Scientist: The target is HypA, a hydrogenase maturation nickel metallochaperone from a Chloroflexota bacterium: MHEMRTAQRLVDEAVELMAEERAECVTDIEVVLDSAARLTADSVRQQFEVAAHGTPAEGAALHVRLAPGRYWCVDCTFEFSSLAPCGGACPRCGRRVLSLDGEAAAHVVAIGVAAP

The starting design is an 88-residue minibinder: QIVEAVREFAKRFAGKPGYGYIYAPEERILKRRYRRVIKKARALMKKNKGDKEVRRRVRLLMKLQKRKYKEALKEYRRLRREARRRRQ

Here is the predicted structure of the unmutated complex.
Amino acid sequence: MHEMRTAQRLVDEAVELMAEERAECVTDIEVVLDSAARLTADSVRQQFEVAAHGTPAEGAALHVRLAPGRYWCVDCTFEFSSLAPCGGACPRCGRRVLSLDGEAAAHVVAIGVAAP
Amino acid sequence: QIVEAVREFAKRFAGKPGYGYIYAPEERILKRRYRRVIKKARALMKKNKGDKEVRRRVRLLMKLQKRKYKEALKEYRRLRREARRRRQ
Repeated sequence: MHEMRTAQRLVDEAVELMAEERAECVTDIEVVLDSAARLTADSVRQQFEVAAHGTPAEGAALHVRLAPGRYWCVDCTFEFSSLAPCGGACPRCGRRVLSLDGEAAAHVVAIGVAAP
Repeated sequence: QIVEAVREFAKRFAGKPGYGYIYAPEERILKRRYRRVIKKARALMKKNKGDKEVRRRVRLLMKLQKRKYKEALKEYRRLRREARRRRQ
């Protein structure tokens, strides 16, 4: 259900931003998805369609870009980024790492709007 | 990193006909990401009360992330001021 919770948040953020700027219709949503979240763009798109039904964001194109996950190795005091899930291991020492991005893995960075 | 993401998005959609673009308040995004890291760091501190070296290293993480956050806000505010001047 992480996908549905994420999709609902994306709808809410997009509609709120649309309303703040007094637009009427969301045509596009630009999303940065943290690769550490273990969500796929396709799974988020599928749940978005459900969540957006009946809202001003219904039918909006969801543009998902993956961002490298950010990690911290406590032992090496080393921050690194990876597009692939790192499995929780530091590339220098093999010990556990902390994911800096975590559960709140998707961000609305922009929306496209149009007049009806 | 956030500043780079905003610039990359702007490049991709600059000048697209038929679209109006509304950018999310990046200060909000930056603050949320920073607060999340600090929350994780504090949880790790609590989990490792008996390990002075781990706690020292986690405090370093918090210090570095606070510095990154402040620099990102400063850069975002500069870029926003420049964008506003160009629109006027």

Where do they meet?

Colleague: All structures and outcomes here come from computation rather than experiment. The binder's strand and the following loop pair with the target's backbone at V109, I111 and V113. Binder helix 1 lies against target E30 and V109, helix 2 reaches target L98 to D101, and helix 3 covers target W72 to E79.

Scientist: Compare the Y19F candidate with the starting design, our incumbent. Which is predicted to bind more tightly?

Colleague: Y19F, which becomes the incumbent. This strand residue loses its hydroxyl, stays against target D28 and adds target G112, while binder F9 reaches target I111. Shedding the hydroxyl may let this region settle more comfortably.

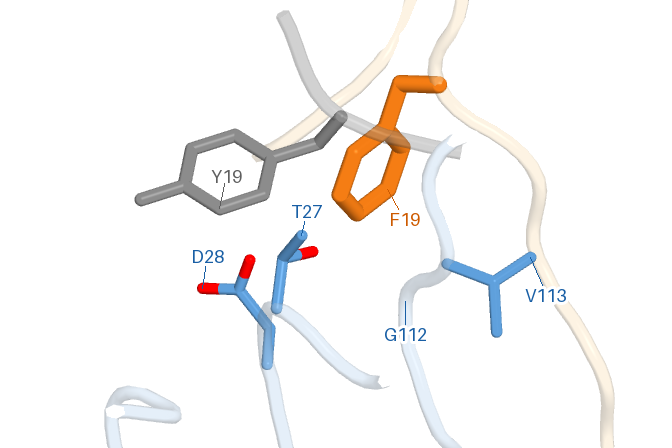
Y19F, with the old side chain gray, the new one orange, and target T27, D28, G112 and V113 blue. The close-ups each come from a single predicted structure, whose polar contacts are dashed; only those that persist from model to model count as bonds in the text.

Scientist: Can you tell me whether F13E+Y23A+A24E+L61A makes a weaker binder?

Colleague: Yes, far weaker in the prediction. In the incumbent, binder F13 touches target D28, Y23 meets target A110, A24 pairs with target V109, and L61 rests on target W72 and L100. The candidate cannot be placed reliably, so its contacts are unknown. Removing nonpolar bulk while adding acids plausibly spoils the fit, but no swap can be singled out.

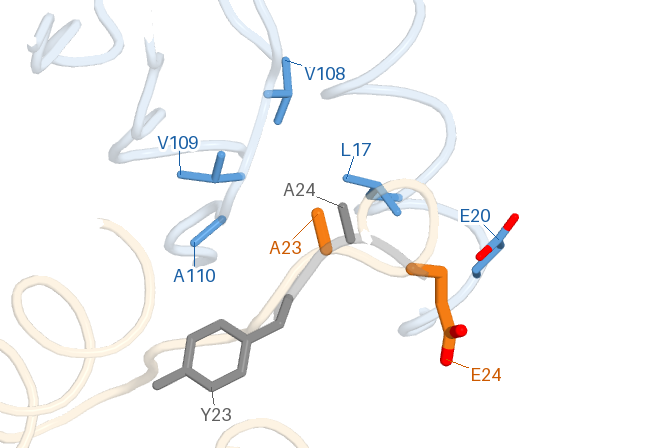
A24E and Y23A, with target L17, E20, V109 and A110.

Scientist: Would you expect F19S to loosen the hold?

Colleague: No, the predicted hold is about unchanged, and F19 stays. Serine gives up the ring's contacts with target D28 and G112, while binder F9 moves from target A110 and I111 to V109. The ring seems dispensable, so the earlier gain may owe more to removing tyrosine.

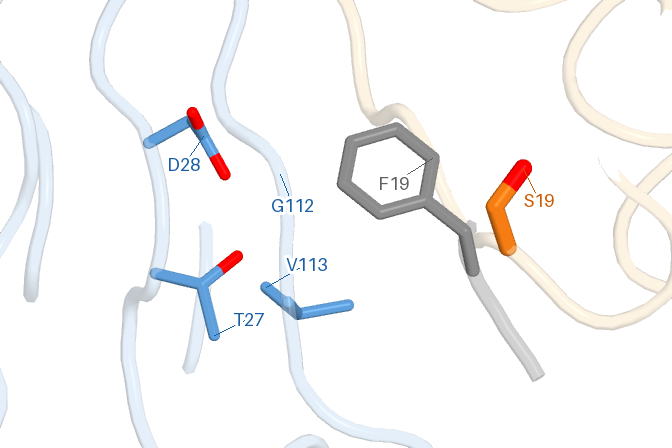
F19S, with target D28 and G112.

Scientist: How is binding affected by Q1E+Q65E+Y76V?

Colleague: Very negatively, by prediction. The binder's first residue loses a hydrogen bond to the backbone of target P68. In helix 3, Q65 hydrogen-bonds to target R70 and E79; glutamate forms a salt bridge with the former but may be repelled by the latter. Binder position 76 loses a marginal contact, and helix 1 sheds some packing, so the cause could be shared.

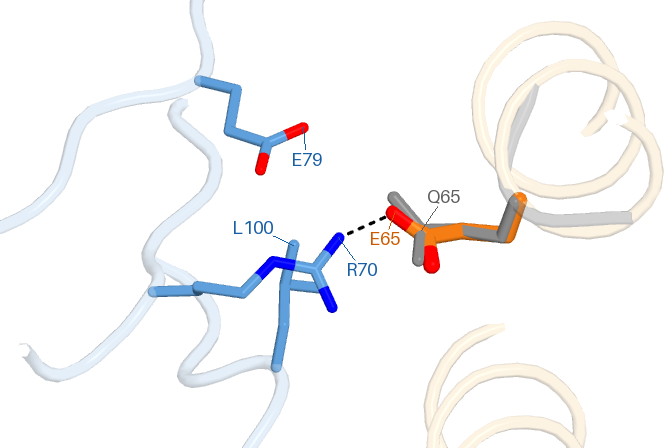
Q65E, with target R70, E79 and L100.

Scientist: Any binding penalty from Q1M+R12E+V54I?

Colleague: Yes, a predicted penalty. Reversing the charge at binder position 12, in helix 1, trades a salt bridge with target E30 for one with target R65, and binder F9 slips off target A110 and I111. That rearrangement may be the cost. Binder M1 also lacks the bond to target P68, while position 54 remains peripheral.

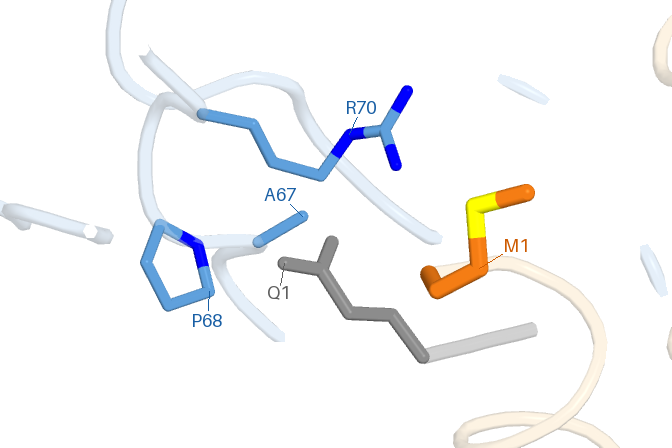
Q1M, with target A67, P68 and R70.

Scientist: Between R57K and the incumbent, which should bind more tightly?

Colleague: Neither; they are predicted to be equivalent, so R57 stays. This helix 3 arginine forms a salt bridge with target D75. Lysine bonds to that residue's backbone instead and still lies against target D75 and T77, which probably compensates.

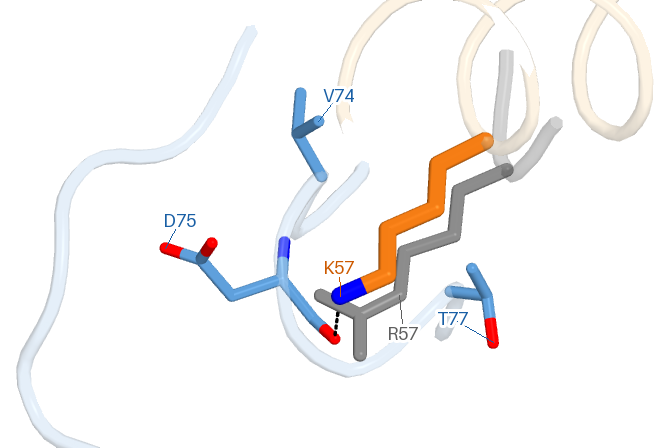
R57K, with target V74, D75 and T77.

Scientist: I wonder whether R28M makes this a weaker binder.

Colleague: Yes, weaker as modelled. In the incumbent, this helix 2 arginine rests against target E13 and forms a salt bridge with target E16. Methionine finds no lasting partner, and some distant contacts disappear too. That acidic target helix seems to favor a positive neighbor.

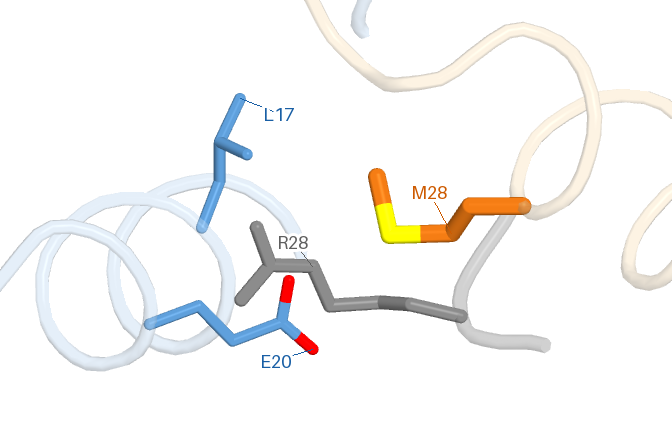
R28M, with the old binder laid onto the new pose beside target L17 and E20.

Scientist: Should Q1M+I22V+R33L+R84Y loosen the binder's grip?

Colleague: Yes, it is expected to loosen. On the binder's strand, V22 keeps the backbone bond to target I111 but no longer reaches target L17 or V113. In helix 2, R33L gives up salt bridges to target D34 and D101 and a hydrogen bond to target H107. Binder Y84 loses the bridge to target E21, while M1 settles against target A67. Lost packing and lost charge pairing could both contribute.

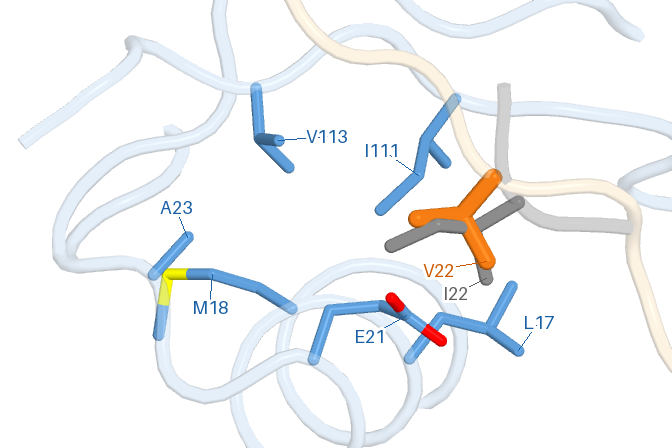
I22V, with target L17, E21, I111 and V113.

Scientist: What does I2L+V6A+F13M+F19H do to binding?

Colleague: It improves predicted binding, and all four swaps enter the incumbent. In helix 1, L2 and A6 ease away from target V109, while M13 keeps target D28 and adds G112. Binder H19 shifts to target T27. Nearby, binder K16 gains a salt bridge with target D28, and binder G18 a backbone hydrogen bond with target A115. The longer backbone pairing may explain the gain, though no swap earns individual credit.

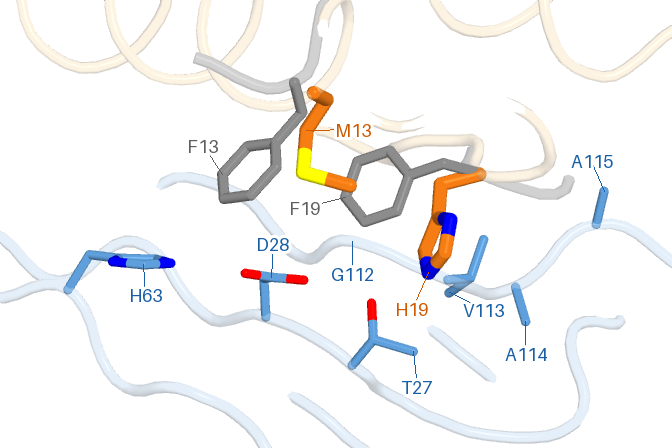
F19H and F13M, with target T27, D28, G112 and A115.

Scientist: Does R84K carry a binding penalty?

Colleague: None predicted, and no bonus either, so R84 stays. Lysine loses the salt bridge from helix 3 to target E21, suggesting that this pair contributes little.

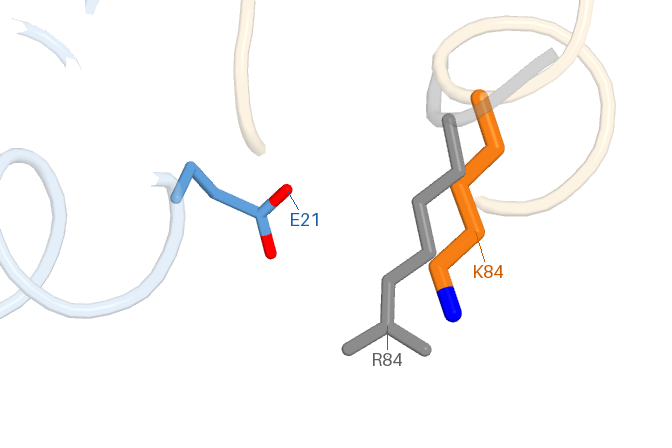
R84K, with target E21.

Scientist: Set F9H+H19V+G20M against the incumbent. Which binds more tightly?

Colleague: The incumbent, by a large predicted margin. Binder F9 spans target D28, E30, A110, I111 and G112, whereas the more polar histidine rests only on target R65. On the strand, V19 moves from target T27 to G112, and M20 keeps the backbone bond to target V113. Helix 1 loses other contacts too, so I suspect a dislodged phenylalanine anchor, although that swap is not isolated.

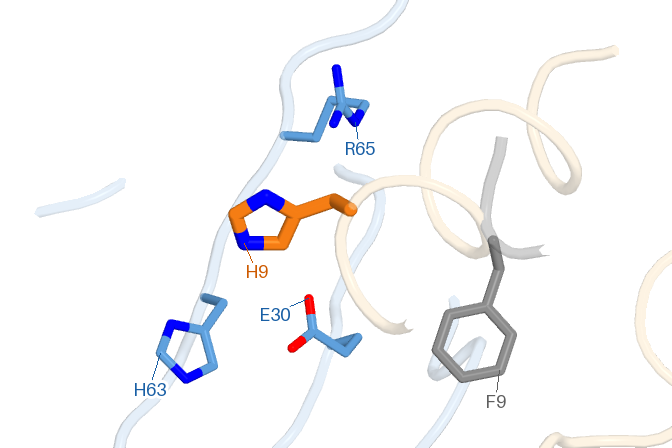
F9H, with the old binder laid onto the new pose beside target E30, H63 and R65.

Scientist: Could you say whether A5G+Y23N+L60Y+R87P weakens binding?

Colleague: Yes, it is computed to be much weaker. Binder N23 only grazes target A110, where tyrosine packs. In helix 3, position 60 moves from target W72 to T77, and P87 loses arginine's bonds to target E21. Binder position 5 stays marginal. Glycine and proline can also destabilize helices, so several causes are plausible.

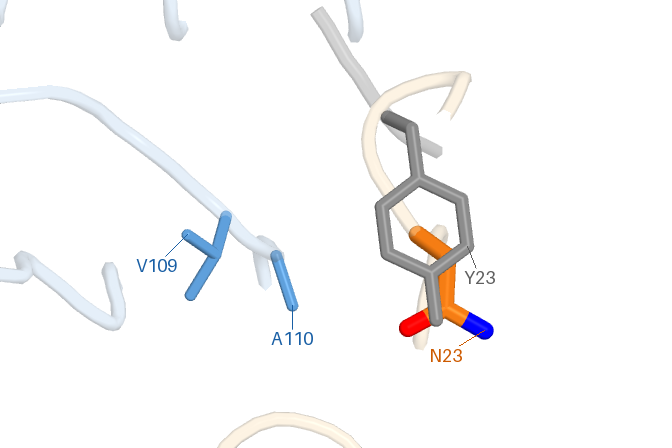
Y23N, with target V109 and A110.

Scientist: Would you expect G20S+Y23L+R57K to loosen the hold?

Colleague: No, the modelled hold tightens, making this the incumbent. Binder S20 keeps the backbone bond to target V113, and L23 still sits on target A110. Binder K57 again exchanges the salt bridge with target D75 for a bond to its backbone. Since R57K alone looks neutral, the strand swaps may be responsible, but the contacts don't show why.

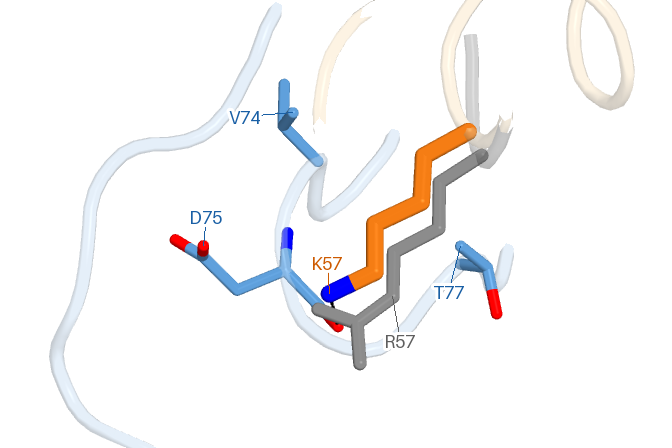
R57K, with target V74, D75 and T77.

Scientist: How is binding affected by K57Y?

Colleague: It isn't, really, in the prediction, and K57 stays. Tyrosine loses the hydrogen bond but still lies along target D75 and T77, while binder L60 leaves target T77. Covering this patch may matter more than carrying a charge.

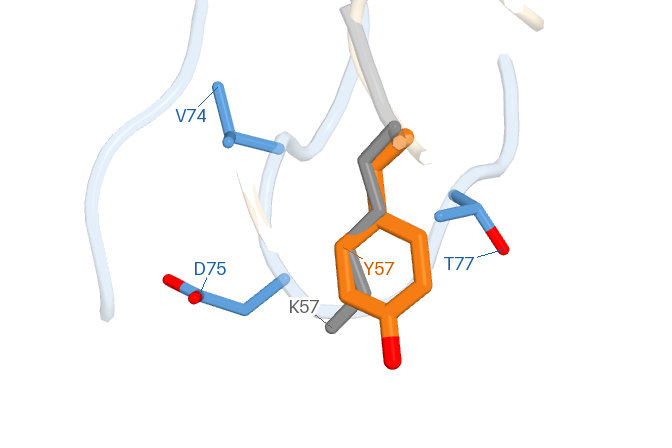
K57Y, with target V74, D75 and T77.

Scientist: Any cost to binding from P25Y?

Colleague: Yes, a computed cost. This proline, in the loop after the binder's strand, only brushes target L17 and E20, and tyrosine makes no stable contact. Yet binder L23 loses target A110, and binder R33 its bridge to target D101. Proline's rigidity may keep the strand and helix 2 in position.

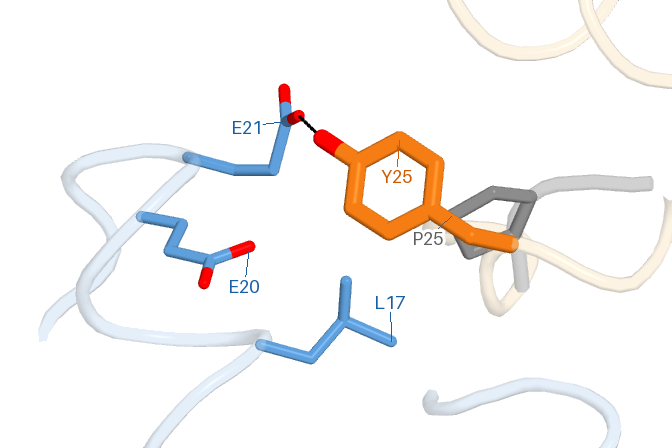
P25Y, with target L17, E20 and E21.

Scientist: Which holds the target more tightly, R12K or the incumbent?

Colleague: Neither; their predicted binding is about equal, so R12 stays. Lysine drops the salt bridge with target E30 and merely skims target H63. That bridge appears optional, so its loss alone is unlikely to explain the R12E candidate's result.

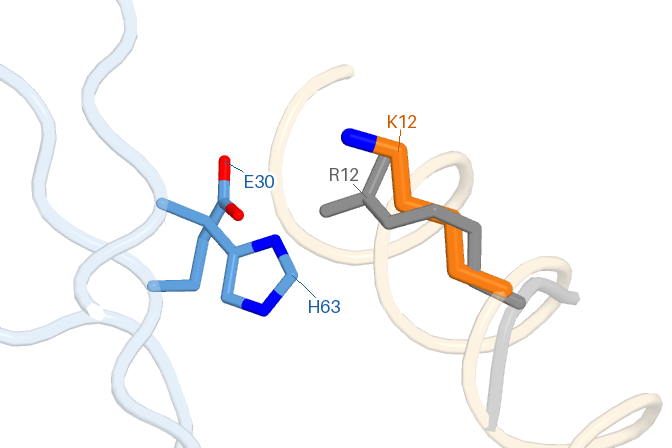
R12K, with target E30 and H63.

Scientist: Can you tell me if F9W+Y21F+I22E+K57Y makes a weaker binder?

Colleague: Yes, far weaker by prediction. Binder E22 keeps its backbone bond but loses isoleucine's packing against target L17, I111 and V113, and puts a negative charge beside target E21. Binder W9 retains much of phenylalanine's footprint, F21 remains marginal, and Y57 still covers target D75 and T77. Binder M13, K16 and H19 also lose contacts. An acid in a largely nonpolar site is my main suspect, though only K57Y has a separate, neutral result.

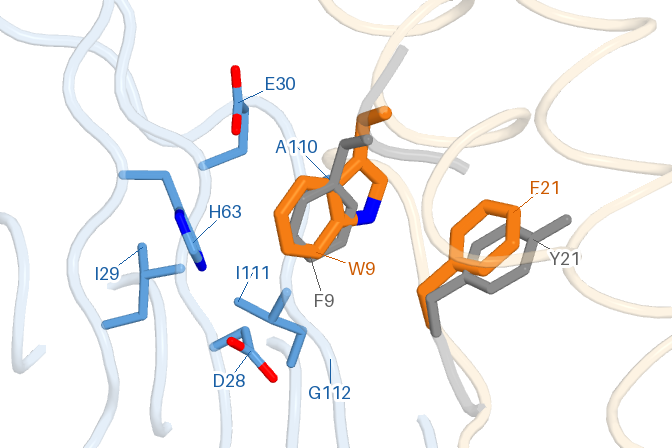
F9W and Y21F, with target D28, E30, H63, A110, I111 and G112.

Scientist: Should Q1M loosen the binder's hold?

Colleague: No, the expected hold is essentially unchanged, and Q1 stays. Neither side chain keeps a contact with the target here, so this terminus probably contributes little.

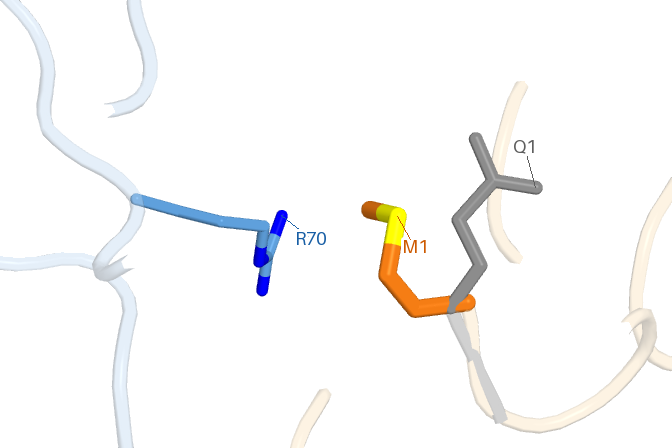
Q1M, with target R70.

Scientist: Which design is best overall?

Colleague: The incumbent carrying I2L+V6A+F13M+Y19H+G20S+Y23L+R57K. Its interface is confidently modelled, and its predicted binding is far better than the starting design's. Its sequence is: QLVEAAREFAKRMAGKPGHSYILAPEERILKRRYRRVIKKARALMKKNKGDKEVRRKVRLLMKLQKRKYKEALKEYRRLRREARRRRQ

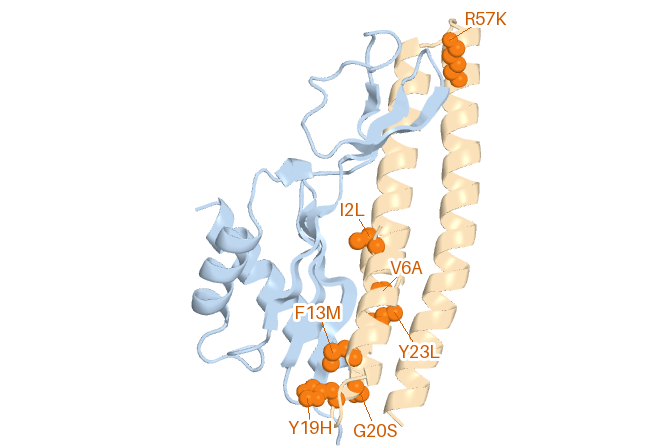
The whole final complex, with the target pale blue, the binder pale orange, and side chains that differ from the start as orange spheres.

Scientist: So what does this target want from a binder?

Colleague: The predictions favor extended backbone pairing, with binder positions 18, 20, 22 and 24 meeting target A115, V113, I111 and V109 respectively. Around it they favor nonpolar side chains: phenylalanine at binder position 9 across the target's sheet, isoleucine at 22 against target L17 and I111, methionine at 13 and leucine at 23. Those preferences are inferred from combined swaps.

Single swaps support keeping binder P25 in the loop and a positive R28 facing the target's acidic helix. Less directly, the predictions favor binder R33 near target D34 and D101, leucines at binder positions 61 and 64 against target W72, and a neutral, polar Q65 near target R70 and E79.

Binder positions 1, 12, 19, 57 and 84 each tolerate some substitution, so a visible salt bridge is not necessarily an important one. The predictions disfavor candidates that put acids at binder positions 22, 24 or 65, strip nonpolar bulk from 9, 22 or 23, or introduce glycine and proline into the helices.